# Shaping a nanobody against a TusA family sulfurtransferase

A glutamate stands out at this site, a negative charge on a beta strand with a leucine and a histidine for neighbors. It belongs to the target, a TusA family sulfurtransferase from the Terrabacteria group, and the binder is a nanobody (VHH). All structures and binding effects here are predicted by computer, and none comes from a bench measurement.

Target sequence: MSASVEELKAIATPVVVDARGVSCPGPILAAKKQIAGVTVGNVMEVLATDSGTLKDIPAWCRKMGHDFLGSFEEAGAIHLFLRKAK

Starting nanobody: QVQLVESGGGLVQAGGSLRLSCAASGRPFSIYSAGWFRQAPGKERESVAAIRWIGGSTHYADSVKGRFTISRDNSKNTVYLQMNSLKPEDTAVYYCAANVLPKSPGGVSHDYWGQGTQVTVSS

This is the structural model for those sequences.
Amino acid sequence: MSASVEELKAIATPVVVDARGVSCPGPILAAKKQIAGVTVGNVMEVLATDSGTLKDIPAWCRKMGHDFLGSFEEAGAIHLFLRKAK
Amino acid sequence: QVQLVESGGGLVQAGGSLRLSCAASGRPFSIYSAGWFRQAPGKERESVAAIRWIGGSTHYADSVKGRFTISRDNSKNTVYLQMNSLKPEDTAVYYCAANVLPKSPGGVSHDYWGQGTQVTVSS
């Protein structure tokens, strides 16, 4: 169940992975690398500019069993949010 | 690497105003978001206000909405908290916190905290 843009922006302490300016598959690879350091139940926010992330990140979350919370575009960046489930 | 220094705290009568400042300094860095937190004696630290650098969106705790305003000055790497209509229950140590973006592509952000500034509101 996806969250509204307002709910996503209110997440106070996400772990932010900055993958802006990185072409696919770079953003998904960065998320895969950094997720190991995220506590179960905590949120990762991925910053990206490659629109392929809009397909790749949700697909990866489904495969791994993480909760994809939603995304929005703002100021030239794609903001994707997921919660580590396991 | 990044240092946050709060200022502007003090003693004020109920109904009064204070403006807190939080200056960030260090080697070149990019702030992603910043916020103010407070902790009263015997209570847990709580989020008061936050601002995102991208888009400038703000968030406030229900207890301060309409009275407090968070703002930023990108040229000074400074975050402000304008506190109006202060109440005795606003008495706390106020902490500035900032989420700083990584230098390397694909890296992860890091949170920095200031030392805190005391705000005391007398009835």

Residues are numbered sequentially along each chain, without an antibody numbering scheme. The glutamate is target E45, and in the starting model it forms a salt bridge with binder R52 and a hydrogen bond with binder Y32. Nearby, the nanobody's CDR3 runs alongside the target strand carrying V16 and D18, pairing backbone to backbone. Each variant adds one mutation to the current lead and is compared with it.

## CDR3 at the T13 loop

N99V, in CDR3, is predicted to strengthen binding. The asparagine only grazes target P14 and V16, whereas the valine settles against target T13. A compact nonpolar side chain probably suits this spot because it can be buried without needing a hydrogen-bond partner. This variant becomes the current lead.

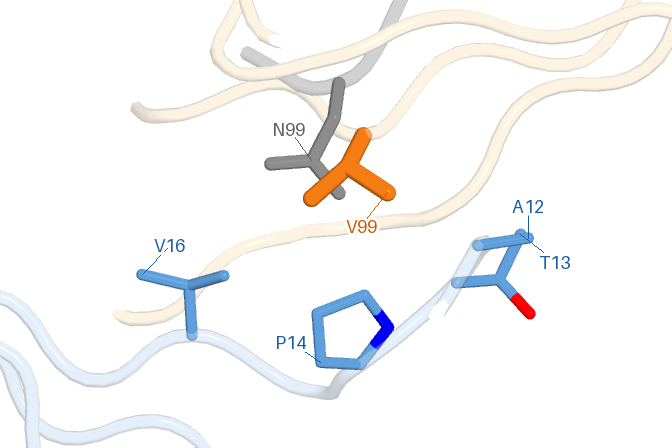
N99V near target T13, P14 and V16, with the old side chain in gray, the new one in orange and target residues in blue. Only one of the repeated predictions is pictured each time, with dashes for its possible hydrogen bonds; the text goes by what most predictions agree on, which may be fewer bonds.

## CDR2 around K9, E45 and H79

The predicted effect of R52K is negative. In CDR2, the arginine leans against target K9, pairs with E45 and hydrogen-bonds to H79. Lysine keeps only the K9 contact, and binder Y32 loses its own hydrogen bond to H79. Charge alone seems insufficient, perhaps because lysine lacks the reach and flat, multi-donor tip of arginine. The lead keeps R52.

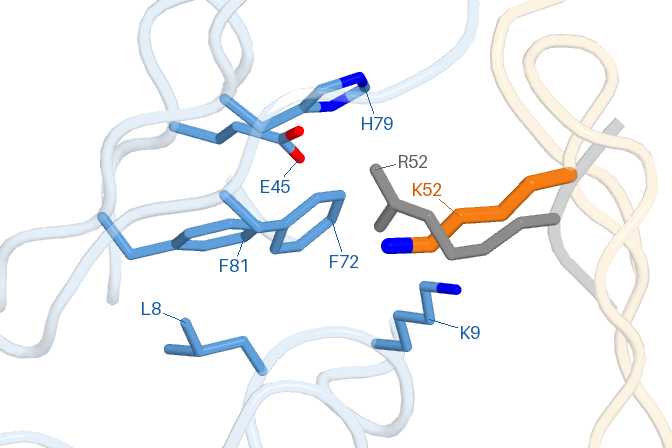
R52K beside target K9, E45 and H79.

R52Y is predicted to be harmful and is dropped. Tyrosine lies against target K9 and hydrogen-bonds to its backbone, while binder Y32, I54 and S57 pick up contacts with target H79, A75 and K9, respectively. These gains apparently cannot replace the arginine's links to E45 and H79.

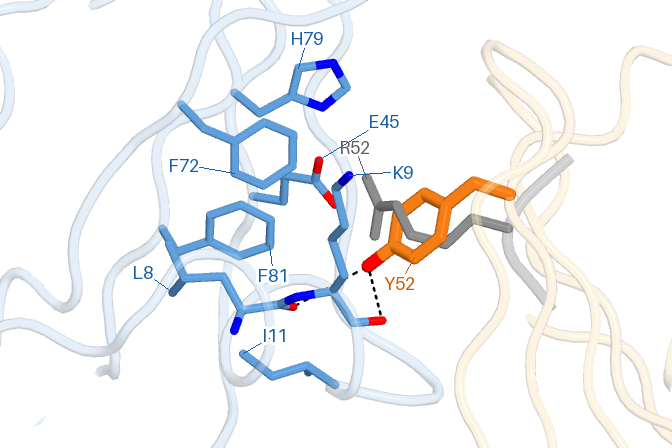
R52Y among target K9, I11, E45 and H79.

S57A, also in CDR2, is predicted to be harmless but brings no gain, so the serine stays. Alanine rests on target K9, which serine only brushes, while over in CDR3, G106 loses its backbone hydrogen bond to target D18. The serine hydroxyl seems to contribute little.

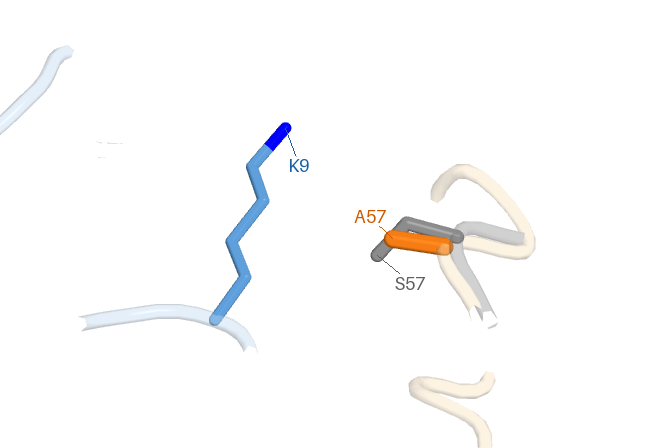
S57A next to target K9.

For I54Y, the prediction is weaker binding, and the lead is unchanged. In this comparison the CDR2 isoleucine lightly touches target R20, E74 and A75, and tyrosine manages only a glancing contact with E74. The ring may fit poorly here, though such faint contacts do not really explain the loss.

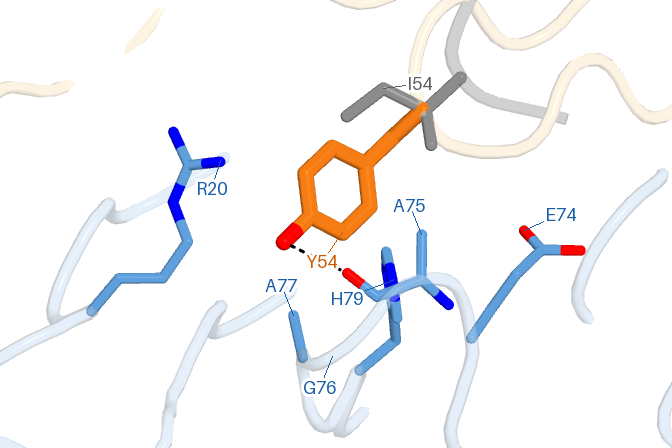
I54Y near target R20, E74, A75 and H79.

## CDR3 along the V16 strand

L101Y is predicted to be very harmful and is discarded. The CDR3 leucine sits against target V16, a natural pairing of aliphatic side chains. With tyrosine the complex cannot be modelled reliably, so there are no new contacts to interpret. One possibility is that the rigid ring is too large for the space.

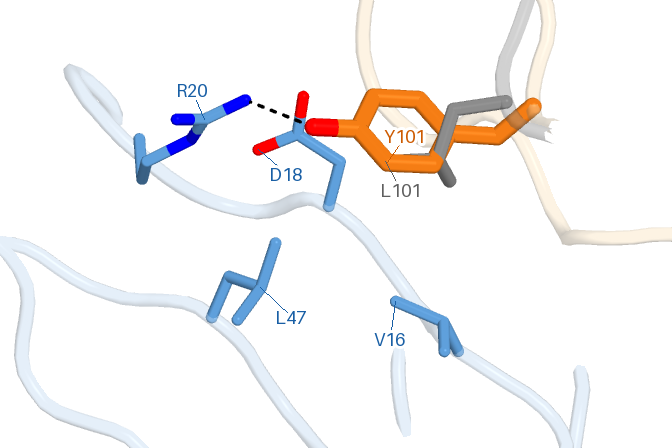
L101Y in the vicinity of target V16, D18, R20 and L47.

G106K leaves predicted binding about the same and is not adopted. The glycine makes a backbone hydrogen bond with target D18. Lysine instead lies against D18 and hydrogen-bonds to the backbone of target R20, but it also brings its positive charge close to that arginine. The gains and costs plausibly cancel.

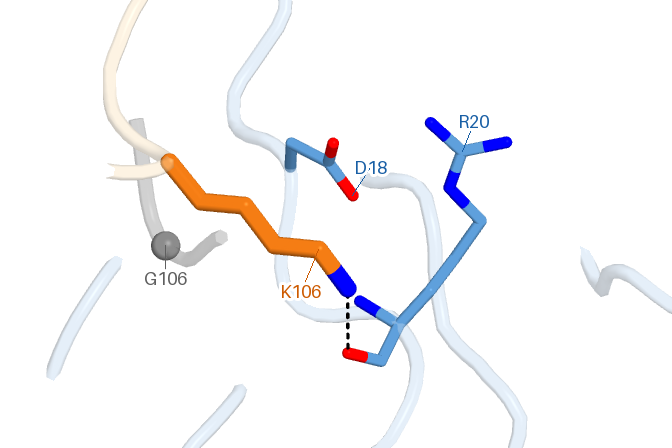
G106K alongside target D18 and R20.

Back at position 99, V99R has a negative predicted effect, so valine stays. Arginine still contacts target T13, and binder L101 gains a contact with D18. However, binder Y32 loses its packing against target E45 and its hydrogen bond to H79, and binder R52 comes away from K9. The long, charged side chain appears to unsettle the surrounding interface.

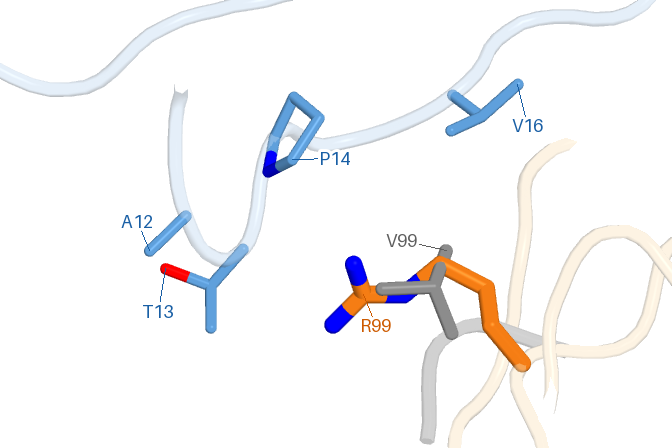
V99R with target A12, T13, P14 and V16.

## CDR2 opposite E45

R52L is predicted to weaken binding severely and is rejected. Leucine can supply neither the arginine's salt bridge to target E45 nor its hydrogen bond to H79, and the variant yields no trustworthy bound structure. Together with the lysine and tyrosine results, this suggests that the site depends on arginine's particular combination of charge and geometry.

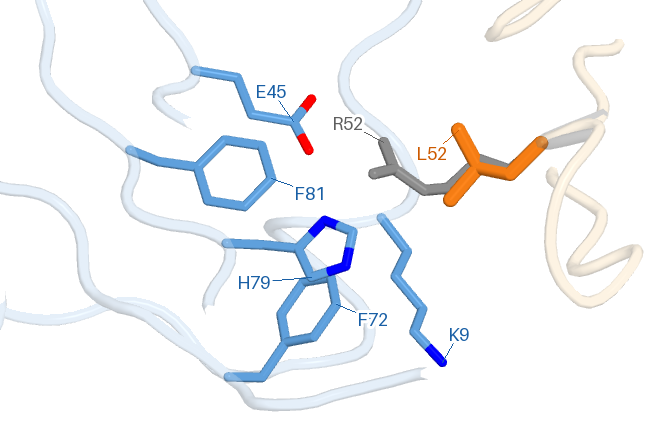
R52L laid onto the earlier design's pose, with target K9, E45 and H79.

## CDR3 near V15 and Q34

The predicted effect of V108L is positive. Here the CDR3 valine contacts target Q34, on a helix, while leucine also reaches V15 and V17 on the strand. Binder G106 gains a hydrogen bond from its backbone to Q34, and binder Y32 gains contact with P14. The extra carbon probably fills the space between strand and helix more fully. The current lead now carries N99V and V108L.

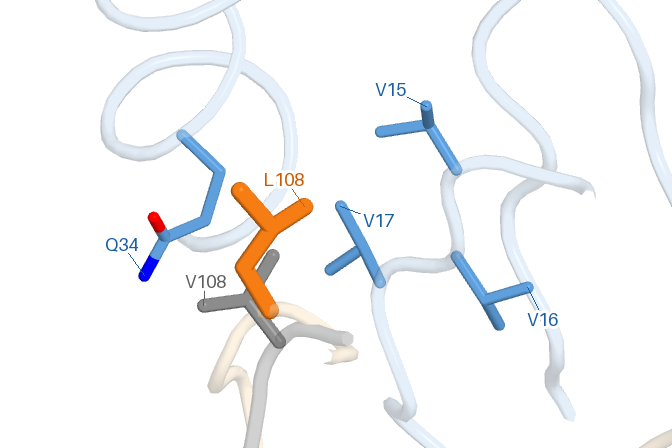
V108L beside target V15, V17 and Q34.

D111N, further along CDR3, is predicted to be harmful and is not kept. The aspartate only skims target T13, whereas asparagine hydrogen-bonds to its backbone. Binder S57 and V99 gain contacts with target K9 and V16, though Y32 loses P14. The contacts offer no clear explanation, and a new hydrogen bond is evidently no guarantee of improvement.

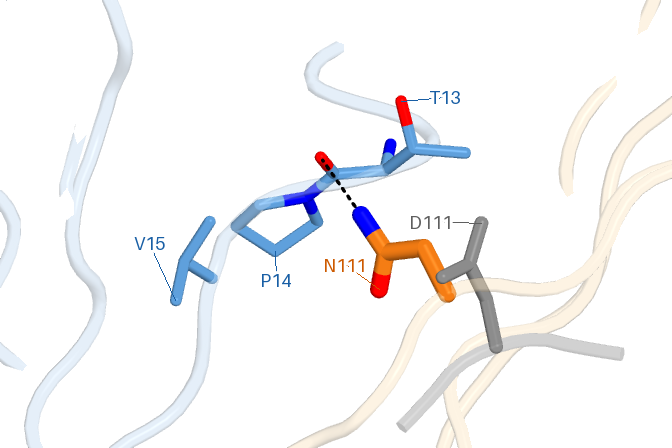
D111N near target T13, P14 and V15.

## The nonpolar patches at L47 and V15

With I54S, predicted binding weakens sharply. In the current lead, the CDR2 isoleucine nestles against target L47 and H79, but serine merely grazes A75. Binder L101 gains contact with V16, while Y32 and P102 lose target P14 and D18. Since tyrosine also fares poorly, the position seems to need a medium-sized aliphatic group. Isoleucine stays.

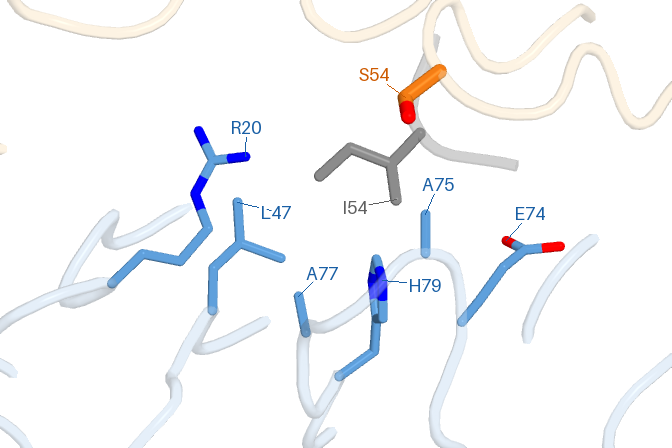
I54S with target L47, A75 and H79.

L108N is predicted to weaken binding, so the lead retains leucine. Asparagine touches and hydrogen-bonds to target Q34 but gives up V15 and V17. Binder V99 and L101 gain contact with V16, while the Y32–P14, P102–D18 and G106–Q34 binder–target contacts disappear. Asparagine and leucine are similar in size, which suggests that nonpolar character matters here as well as reach.

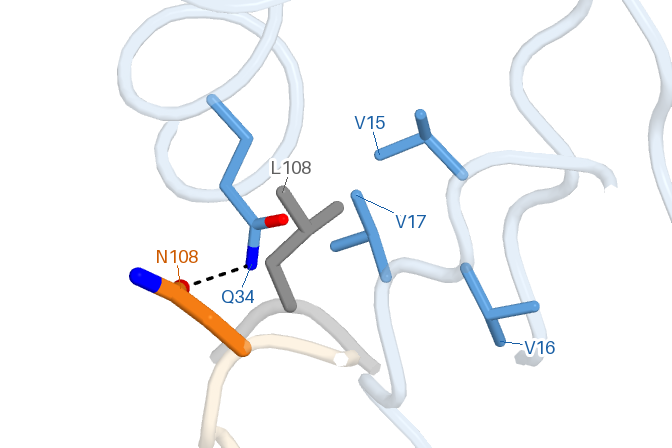
L108N beside target V15, V17 and Q34.

## The K9 helix and the A12 loop

H59E has a strongly negative predicted effect and is discarded. Glutamate rests against target A10 just as the CDR2 histidine does, and binder L101 gains V16. Yet binder S33 loses its hydrogen bond to the backbone of target A12, framework F37 loses contact with A12, and Y32 loses P14. The new charge may shift how the nanobody sits on this loop, though the retained A10 contact gives no clue why.

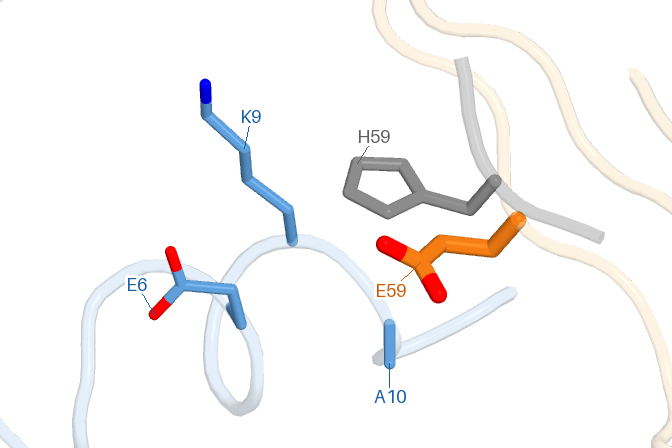
H59E near target E6, K9 and A10.

A97T, at the base of CDR3, is predicted to be very harmful. Alanine makes only slight contact with target T13, and threonine has no consistent contact with the target at all. Binder S33 and A50 lose their hold on target A12, and Y32 loses P14. The branched side chain may crowd the surface that receives this loop, so alanine stays.

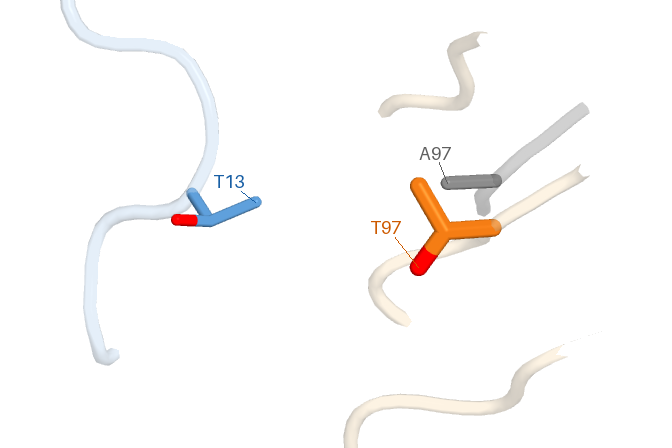
A97T next to target T13.

S57H is predicted to be helpful. Where serine only brushes target K9 and E74, histidine lies against them and hydrogen-bonds to each. Its ring can both accept and donate hydrogen bonds, which suits a position between a lysine and a glutamate. That reach and polarity may be what alanine lacks. S57H joins N99V and V108L in the current lead.

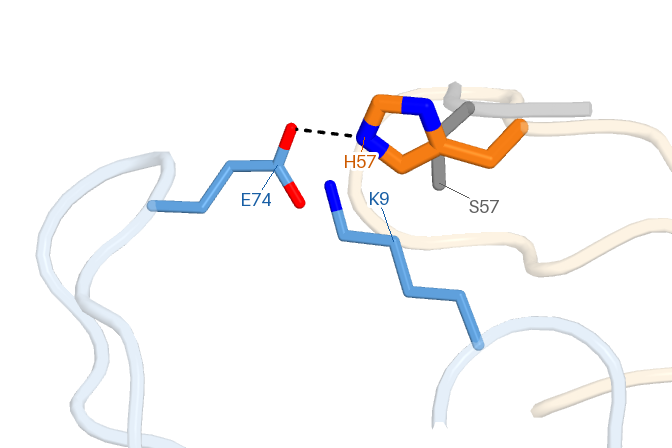
S57H with target K9 and E74.

In CDR1, S33A is predicted to weaken binding greatly and is dropped. Serine hydrogen-bonds to the backbone of target A12, while alanine hardly meets that residue. Binder L101 gains V16, but Y32, F37 and H57 lose their packing against target P14, A12 and E74, respectively. The hydroxyl likely holds the loop in position for its neighbors.

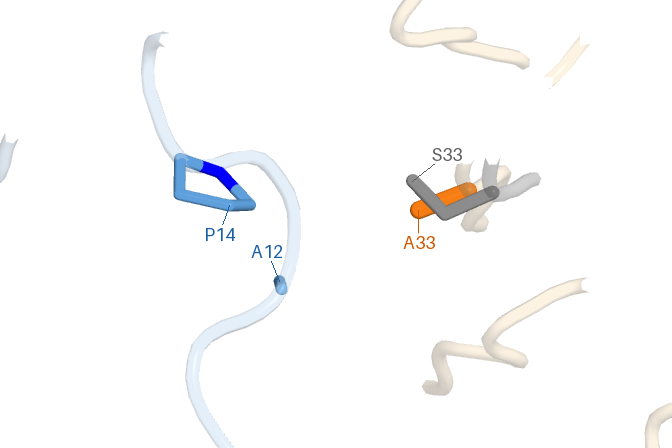
S33A near target A12 and P14.

The predicted effect of S33I is negative, and serine remains. Isoleucine presses against target A12 and P14 but cannot make the serine's hydrogen bond, and Y32, F37 and H57 lose the same contacts as with alanine. The added nonpolar surface may explain why the penalty is smaller, but it does not appear to replace the hydroxyl.

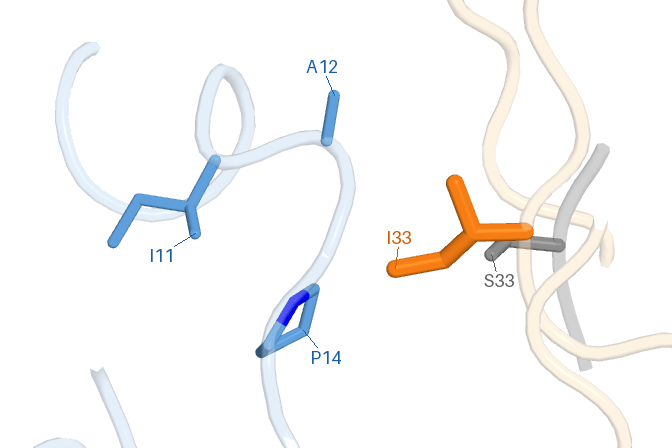
S33I beside target I11, A12 and P14.

## The assembled interface

The best design overall carries S57H, N99V and V108L. It is predicted to bind much more strongly than the starting nanobody, although confidence in the modelled interface is only moderate.

Final nanobody: QVQLVESGGGLVQAGGSLRLSCAASGRPFSIYSAGWFRQAPGKERESVAAIRWIGGHTHYADSVKGRFTISRDNSKNTVYLQMNSLKPEDTAVYYCAAVVLPKSPGGLSHDYWGQGTQVTVSS

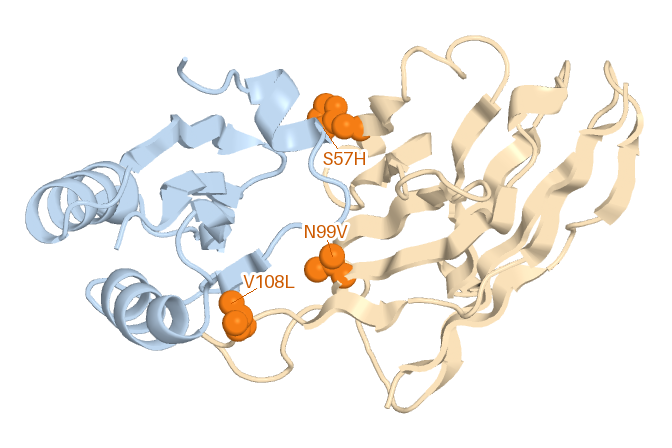
The final complex, with the target in pale blue, the binder in pale orange and the side chains changed from the start as orange spheres.

## What this target wants from a binder

The predictions favor precisely placed polar groups: binder R52 facing target E45 and H79, S33 at the backbone of A12, and H57 bridging K9 and E74. Binder Y32 also engages E45 and H79, and CDR3 residues 106, 107 and 109 pair with the target backbone at D18 and V16, although of these only position 106 is varied.

Around those groups, the predictions favor aliphatic side chains of matching size: binder I54 against target L47 and H79, V99 at T13 and P14, L101 near V16 and D18, and L108 by V15 and Q34. They also favor keeping the small A97, along with H59 and D111.

They disfavor replacing R52, even with lysine, or removing the S33 hydroxyl. The same goes for tyrosine at 54 or 101, polar side chains at 54, 99 or 108, and glutamate at 59. Several unfavorable variants gain a contact while disturbing others, especially along the target's A12–P14 loop, so a mutation is best judged by what it does to the whole interface.